# Designing a minibinder against the toxin RelE

The binder covers a surface of the addiction module toxin RelE made of a strand, a short loop, the positively charged helix that follows, and a helix near the C-terminus.

Target sequence: MSEASGYKPIVWVASTKRDLKEMPEDIQDEVGYALEQVQRGETPDSAEPLHGKLSGVFEIKADDEDGATYRTIYTTKIGDVIYALDAFKKKSKTGLSTPKTDLDRVEQRLKWAREHHAKQK

Starting binder, 73 residues: MIEKYYKKLIENDFPIDYEEIAEELVKEGLSAEEIQKLFEDFVERMYKKGKLSKEDYENHKFNIPMAIDMLKQ

Computed backbone of the complex, before any changes:
């Protein structure tokens, strides 16, 4: 049934796919499984919404056995595709809140995705 | 010139390292505008040859202007 299309493609923004592939393999598997759920129109249990300027954007959290948290950022709210906006490791032991600069890169990539969509009509 | 990046762009499953390639091409003397045209022409040729699925082609096309924009920063 090749024409049935509840299965959204993913557009990997900038280096996001490489960044994800550089993560530990168990993290890649967990994130990949979650992204397949998103492609089917589901919201994975590991995904949480972001807010404010990033409303409509979600993050998938995956923890490794050493307590490090890996985040994969995506949105489904732009057209009929999933934009995978960023993937990164958060150092949980730095004592600092997540810097605003991490969200600035996501915000810039979201802007690019919106602009790209607007050009396509 | 761009064909030496064929493995990174096509065989390694990747619409992704245009930023790194663009920096190398700047060192070879190309302007941002020349690099963008080179990337776009390459992606069109690969799509016409059947080397890219439609999804991969569009992902490549999405990422090229972003890499060029980063050169201009």
């Amino acid at each position: 049934m090749s024409e049935a299309s509840g299965y959204k493609p993913i557009v990997w923004v900038a280096s996001t796919k490489r960044d994800l592939k550089e993560m530990p393999e168990d993290i890649q598997d967990e994130v990949g499984y979650a992204l397949e759920q998103v492609q089917r129109g589901e919201t994975p249990d590991s995904a949480e919404p972001l807010h404010g300027k990033l409303s409509g954007v979600f993050e998938i959290k995956a923890d490794d056995e050493d307590g490090a948290t890996y985040r994969t950022i995506y949105t489904t709210k732009i057209g009929d595709v999933i934009y995978a906006l960023d993937a990164f490791k958060k150092k949980s032991k730095t004592g600092l809140s997540t810097p605003k600069t991490d969200l600035d890169r996501v915000e810039q990539r979201l802007k690019w995705a919106r602009e790209h969509h607007a050009k396509q009509k | 010139m761009i064909e030496k990046y064929y493995k990174k762009l096509i065989e390694n499953d990747f619409p992704i390292d245009y930023e790194e390639i663009a920096e190398e091409l700047v060192k070879e003397g190309l302007s941002a505008e020349e690099i963008q045209k080179l990337f776009e022409d390459f992606v069109e040729r690969m799509y016409k040859k059947g080397k890219l699925s439609k999804e991969d082609y569009e992902n490549h096309k999405f990422n090229i202007p972003m890499a060029i924009d980063m050169l201009k920063q």

All structures, and the effects of all substitutions, are computed predictions rather than measurements. Each trial alters the best design so far and is compared with it, and only improvements are carried forward.

## The binder's first loop and fourth helix

Q: In the binder's loop, N12 has no steady target contact and I16 grazes target A14 and S15. How does binding shift, if at all, with N12T/I16V?

A: Predicted binding hardly shifts, so the starting design stays. Neither new residue makes steady contact. Binder P65 now meets target W112, while binder F14 lets go of target R18 and K21.

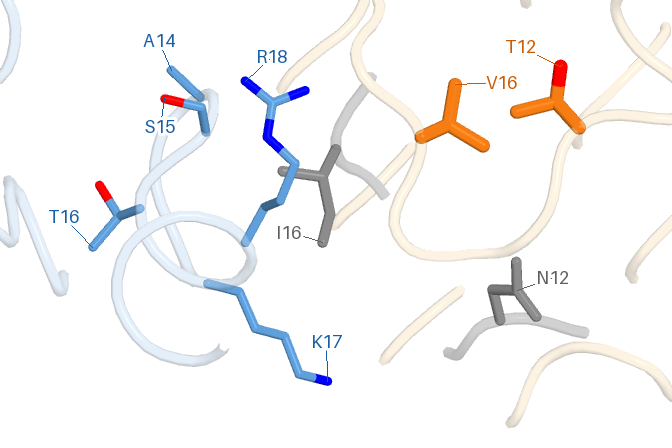
N12T/I16V near target A14, S15, K17 and R18, with old side chains gray, new ones orange and target residues blue. Each close-up shows one of several predicted models, with close polar atoms joined by dashes; some don't hold up in repeat predictions, and the text doesn't count them.

Q: On helix 4, binder N63 hydrogen-bonds to the backbone of target W12 and A14, while P65 has no regular partner. If the budget covers only improvements, does N63F/P65K qualify?

A: It doesn't; predicted binding falls sharply, and the binder cannot be placed reliably. Phenylalanine cannot make the amide's hydrogen bonds, a plausible cause, though the lysine may contribute.

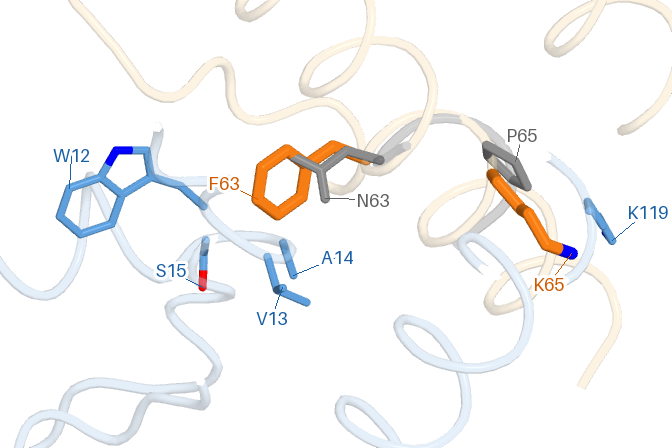
N63F/P65K laid onto the earlier pose, near target W12, V13, A14 and K119.

Q: Binder F14, in the loop, rests against target K17, R18 and K21. Is F14Y likely to strengthen binding?

A: No, it is predicted to be about neutral. The tyrosine only brushes target K17, while binder D69 gains a hydrogen bond to target W112. As in the first trial, position 14 loses packing at no net cost, suggesting that its ring matters little.

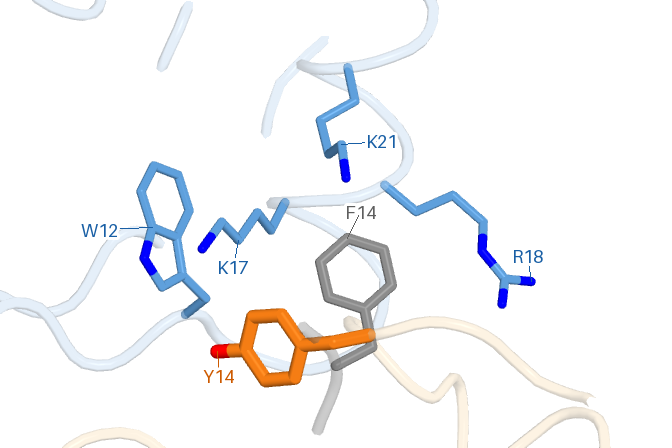
F14Y beside target W12, K17, R18 and K21.

Q: Binder M66, on helix 4, lies against target V13 and W112. Does M66V disrupt the association?

A: No, predicted association improves, and M66V is carried forward. Valine keeps only the contact with target W112. Binder N59 trades packing against target W12 for a hydrogen bond to the backbone of target I10, and binder D69 hydrogen-bonds to target W112. A shorter side chain may let the helix sit better.

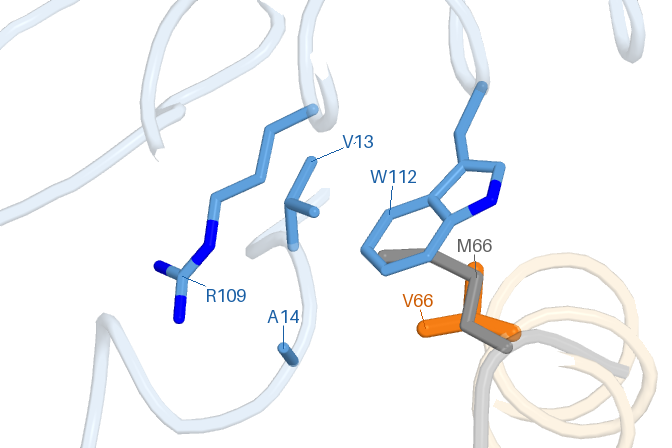
M66V among target V13, A14, R109 and W112.

Q: Binder N59, on helix 4, hydrogen-bonds to the backbone of target I10 and W12. Does the N59H variant hold on as well as before?

A: No, it is predicted to hold far less well, and no dependable bound arrangement emerges. Backbone hydrogen bonds demand precise geometry, which the bulkier histidine probably cannot match.

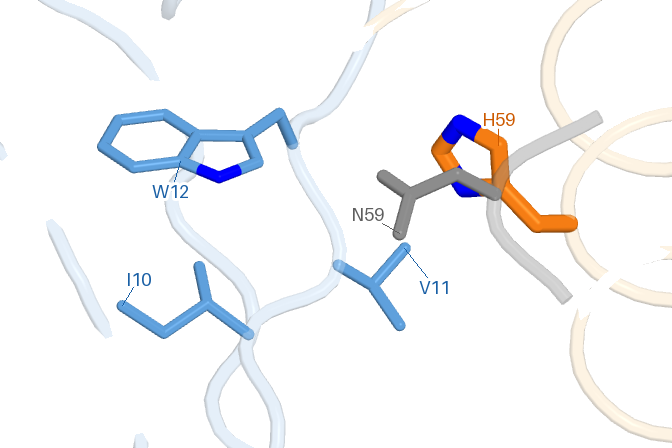
N59H beside target I10, V11 and W12.

## The target's two helices

Q: Neither binder P15, in the loop, nor P65, on helix 4, touches the target consistently. Which way, if any, does binding shift with P15V/P65Y?

A: Predicted binding shifts strongly upward, and both substitutions are kept. The binder repositions, with V15 against target K17, R18 and K21, and Y65 hydrogen-bonded to target E115. Among other changes, binder E20 gains a salt bridge to target R18, and binder F62 leaves target Y83 and A113. Valine probably suits the hydrocarbon stems of the basic residues, and removing proline may steady the helix, but the two effects cannot be separated.

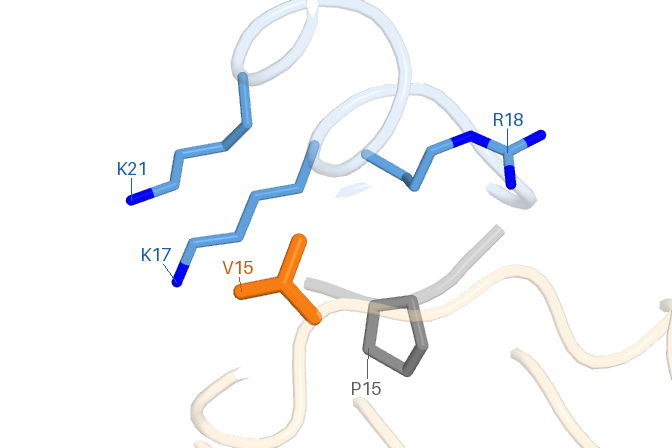
P15V beside target K17, R18 and K21, with the old binder laid onto the new pose.

Q: Binder D17 and E20 form salt bridges with target R18, N59 engages target V11 and W12, and D69 hydrogen-bonds to target W112. Does D17Q/E20K/N59D/D69E earn a place in a budget reserved for improvements?

A: It doesn't; predicted binding drops steeply, leaving the binder's position uncertain. Removing two acids and adding a lysine near an arginine is probably unfavorable, and aspartate at 59 lacks the amide's hydrogen-bond donor.

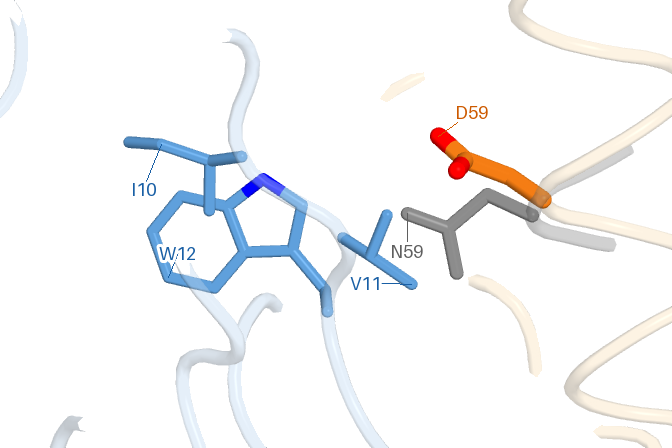
N59D beside target I10, V11 and W12.

Q: Binder V15 covers target K17, R18 and K21, and E55 grazes target P9. Binder Y65 and D69 hydrogen-bond to target E115 and W112, respectively. Is V15I/E55D/Y65V/D69G likely to strengthen binding?

A: No, it is predicted to weaken it greatly. Both hydrogen bonds vanish, binder I15 misses target K21, and binder V66 loses target A14, while D55 still grazes target P9. The losses may add up, and glycine may also loosen helix 4.

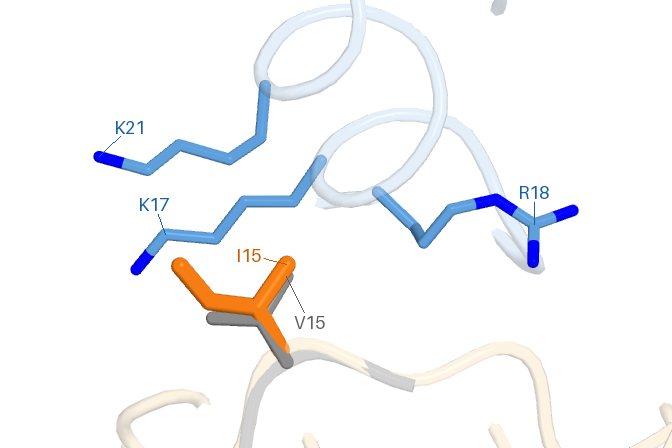
V15I beside target K17, R18 and K21.

Q: Binder D17 meets target S15 and R18, Y65 bonds to target E115, and V66 and M70 both lean on target W112. Does D17E/Y65M/V66L/M70F disrupt the association?

A: Yes, modelled association is badly disrupted, with no trustworthy placement. Bulkier residues at 66 and 70 may crowd the tryptophan, and methionine lacks tyrosine's hydroxyl.

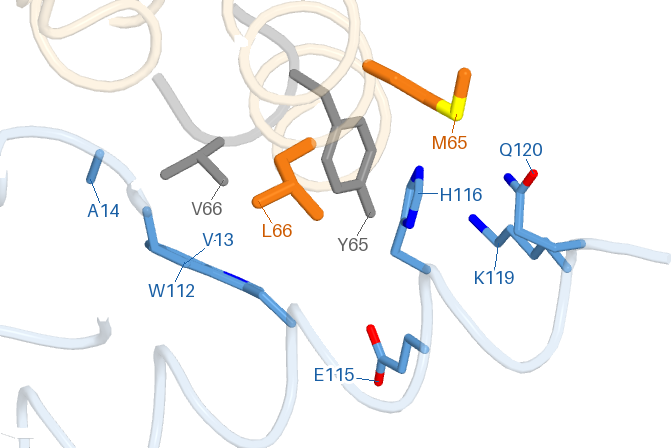
Y65M/V66L near target V13, A14, W112, E115 and H116.

## The rim of the interface and beyond

Q: Binder K49, on helix 3, makes no lasting contact with the target. Does the K49E variant keep its hold?

A: No, its predicted hold is far weaker. The glutamate makes no steady contact either, yet binder N63 and V66 lose their packing against target V13 and A14, respectively. The contacts do not explain how this distant charge reversal acts.

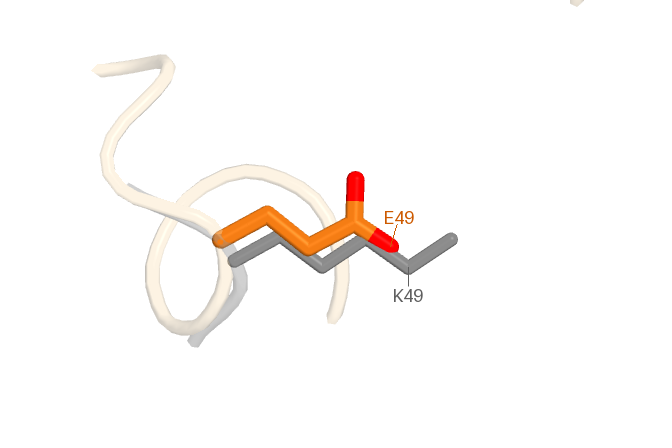
K49E, with no target residue close enough to draw.

Q: Binder E55, on helix 4, only skims target P9. Does binding shift with E55M, and which way?

A: Predicted binding shifts downward. Methionine does settle against target P9, but binder V66 loses target A14. Added hydrophobic contact at the rim may not repay a disturbance nearer the center.

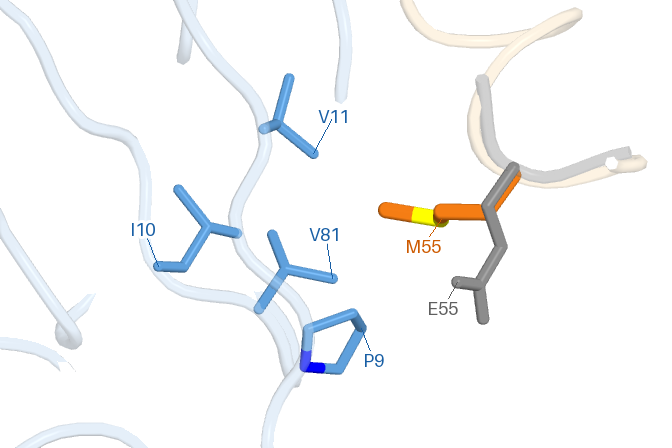
E55M near target P9, I10, V11 and V81.

## Around target R18 and W112

Q: Binder I10, on helix 1, and F14 have no steady target partners at this stage. Binder E20 pairs with target R18, and M70 rests on target W112. With funds only for stronger binders, does I10L/F14L/E20T/M70A qualify?

A: It qualifies; predicted binding goes up, and all four substitutions are kept. Binder L10, L14 and T20 make no steady contact, while A70 still reaches target W112. The salt bridge from position 20 seems dispensable and a methyl group at 70 sufficient, but the contacts do not reveal the source of the gain.

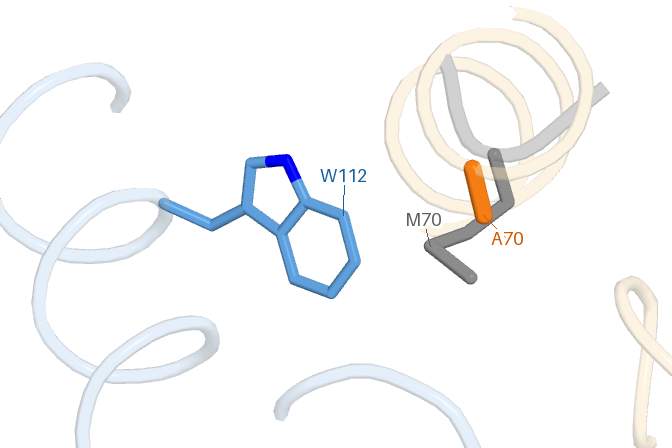
M70A beside target W112.

Q: Binder V15 spans target K17, R18 and K21, and D69 hydrogen-bonds to target W112. Is stronger binding likely with V15A/D69E?

A: No, much weaker binding is predicted. Alanine reaches only target K17, and glutamate lies against target W112 without the hydrogen bond. One side chain may be too short, the other too long, or both.

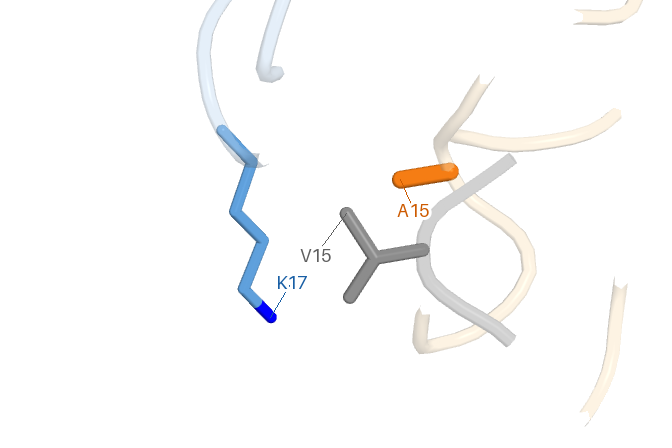
V15A beside target K17, with the old binder laid onto the new pose.

## The target's strand and its neighbors

Q: Binder D17 touches target S15 and R18, and F62 nestles among target V11, V13, W112 and H116. Binder N63 bonds to the backbone of target W12 and A14, while the terminal Q73 brushes target Q108 and W112. Does D17E/F62Y/N63S/Q73L disturb the association?

A: Yes, predicted association suffers severely, and no reliable complex emerges. Serine may be too short to bridge both backbone sites, and tyrosine's hydroxyl may suit the largely nonpolar patch poorly.

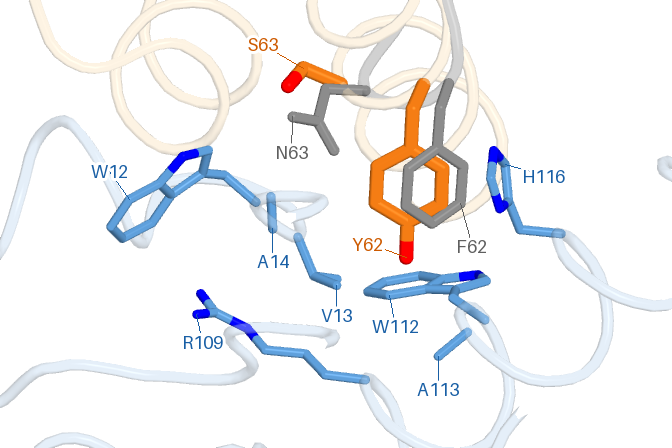
F62Y/N63S laid onto the earlier pose, near target W12, V13, A14, W112 and H116.

Q: Target K21 hydrogen-bonds with binder N12 through the backbone and forms a salt bridge with binder D13. Binder N59 and N63 both bond to the backbone of target W12. Does N12H/D13E/N59A/N63L hold on as well as before?

A: No, it is expected to hold far less well, and its placement is unresolved. Alanine and leucine side chains cannot hydrogen-bond, a likely cause, although the loop substitutions may share the blame.

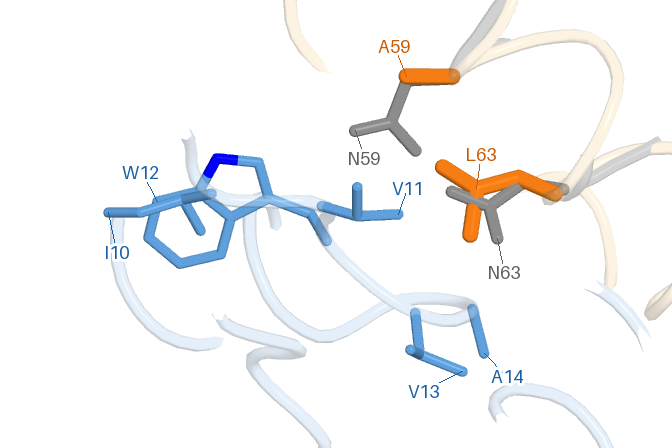
N59A/N63L laid onto the earlier pose, along target I10 through A14.

Q: Binder N59 lies against target V11 and W12, bonding to the latter's backbone, and A70 touches target W112. What shift in binding, if any, comes with N59E/A70S?

A: A large downward shift is predicted. Glutamate keeps its packing and hydrogen bond with target W12 but loses V11, and serine only grazes target W112. Keeping that bond is apparently not enough when nonpolar contact thins at both positions.

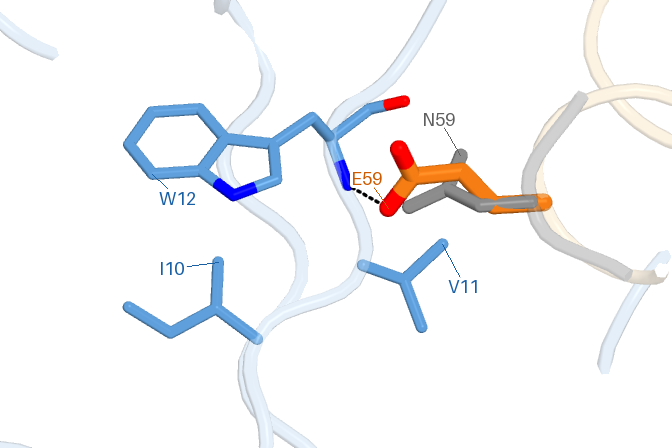
N59E beside target I10, V11 and W12.

Q: Binder F62, V66 and A70 all contact target W112, while N63 bonds to the backbone of target W12 and A14. Would F62M/N63S/V66L/A70M qualify for an improvements-only budget?

A: It wouldn't; computed binding goes far down, with no convincing bound position. Replacing the ring, removing the amide and enlarging two small residues probably spoils the fit of this face of helix 4.

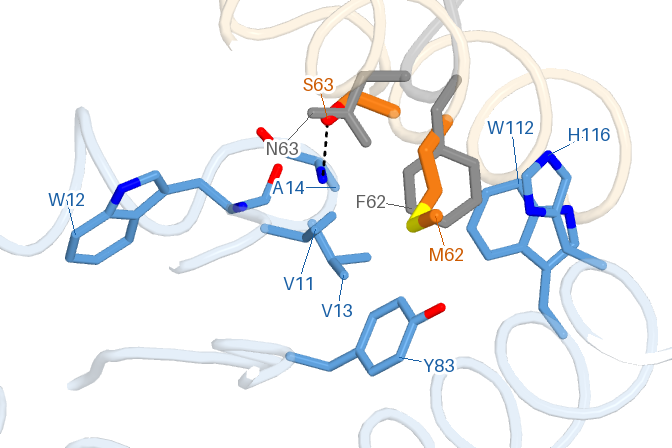
F62M/N63S near target V11, W12, V13, A14, W112 and H116.

Q: Binder D17 meets target S15 and R18, and E19, on helix 2, skims target A14, R109 and W112. Binder N59 bonds to the target strand, and F62 sits between that strand and the C-terminal helix. Is D17N/E19L/N59G/F62H likely to tighten binding?

A: No, binding is predicted to be far weaker, and the new contacts are uncertain. Glycine removes the amide at 59 and histidine makes 62 more polar, either of which could hurt.

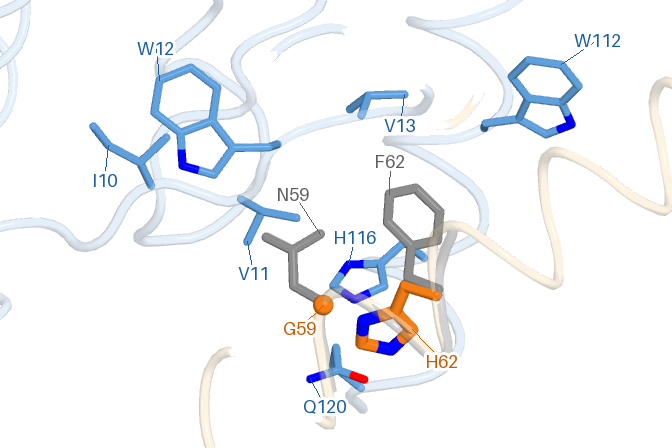
N59G/F62H laid onto the earlier pose, near target V11, W12, V13, W112 and H116.

Q: Binder D17 rests on target S15 and R18, and E19 lightly touches target A14, R109 and W112. Binder N59 and D69 hydrogen-bond to target W12 and W112, respectively. Is association disrupted by D17S/E19L/N59A/D69E?

A: Yes, heavy disruption is predicted, and the binder finds no well-defined position. Losing the amide at 59 is a plausible cause, though every variant carrying D69E also fares poorly.

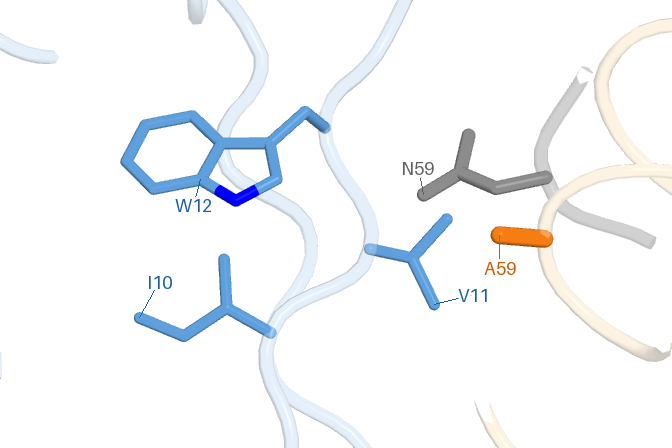
N59A beside target I10, V11 and W12.

## The whole interface

The best design overall carries I10L/F14L/P15V/E20T/P65Y/M66V/M70A. It is predicted to bind far better than the starting design, through a confidently modelled interface.

Final binder: MIEKYYKKLLENDLVIDYETIAEELVKEGLSAEEIQKLFEDFVERMYKKGKLSKEDYENHKFNIYVAIDALKQ

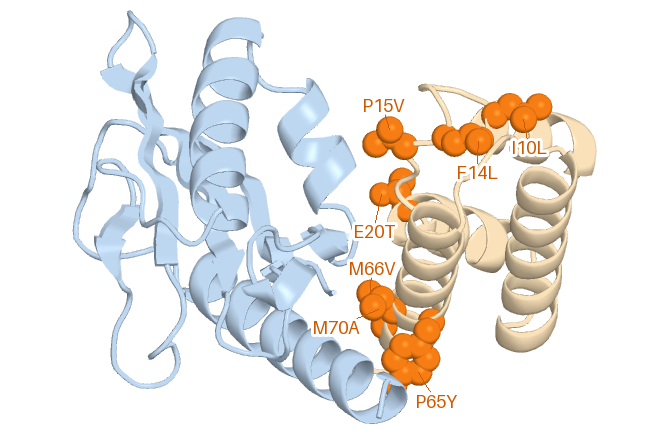
The final complex, with the target pale blue, the binder pale orange and side chains that differ from the start as orange spheres.

Along the target's strand, the predictions favor asparagines at binder positions 59 and 63, whose amides suit the backbone around target W12 and A14. Every variant replacing either fares far worse, though only N59H is tested alone. Between them, binder F62 supplies a nonpolar ring for target V11, V13, W112 and H116.

Around target W112, the predictions favor compact nonpolar residues, binder V66 and A70, with a hydrogen bond from D69, while binder Y65 reaches target E115. On the basic helix, they favor binder V15 across target K17, R18 and K21, flanked by the binder's acidic D13 and D17. Among the retained substitutions, only M66V is shown to help by itself.

The predictions argue against replacing the asparagines or introducing K49E or E55M. More tentatively, since the evidence comes from combined substitutions, they also argue against crowding target W112, making binder position 62 more polar, shrinking binder V15 or lengthening binder D69.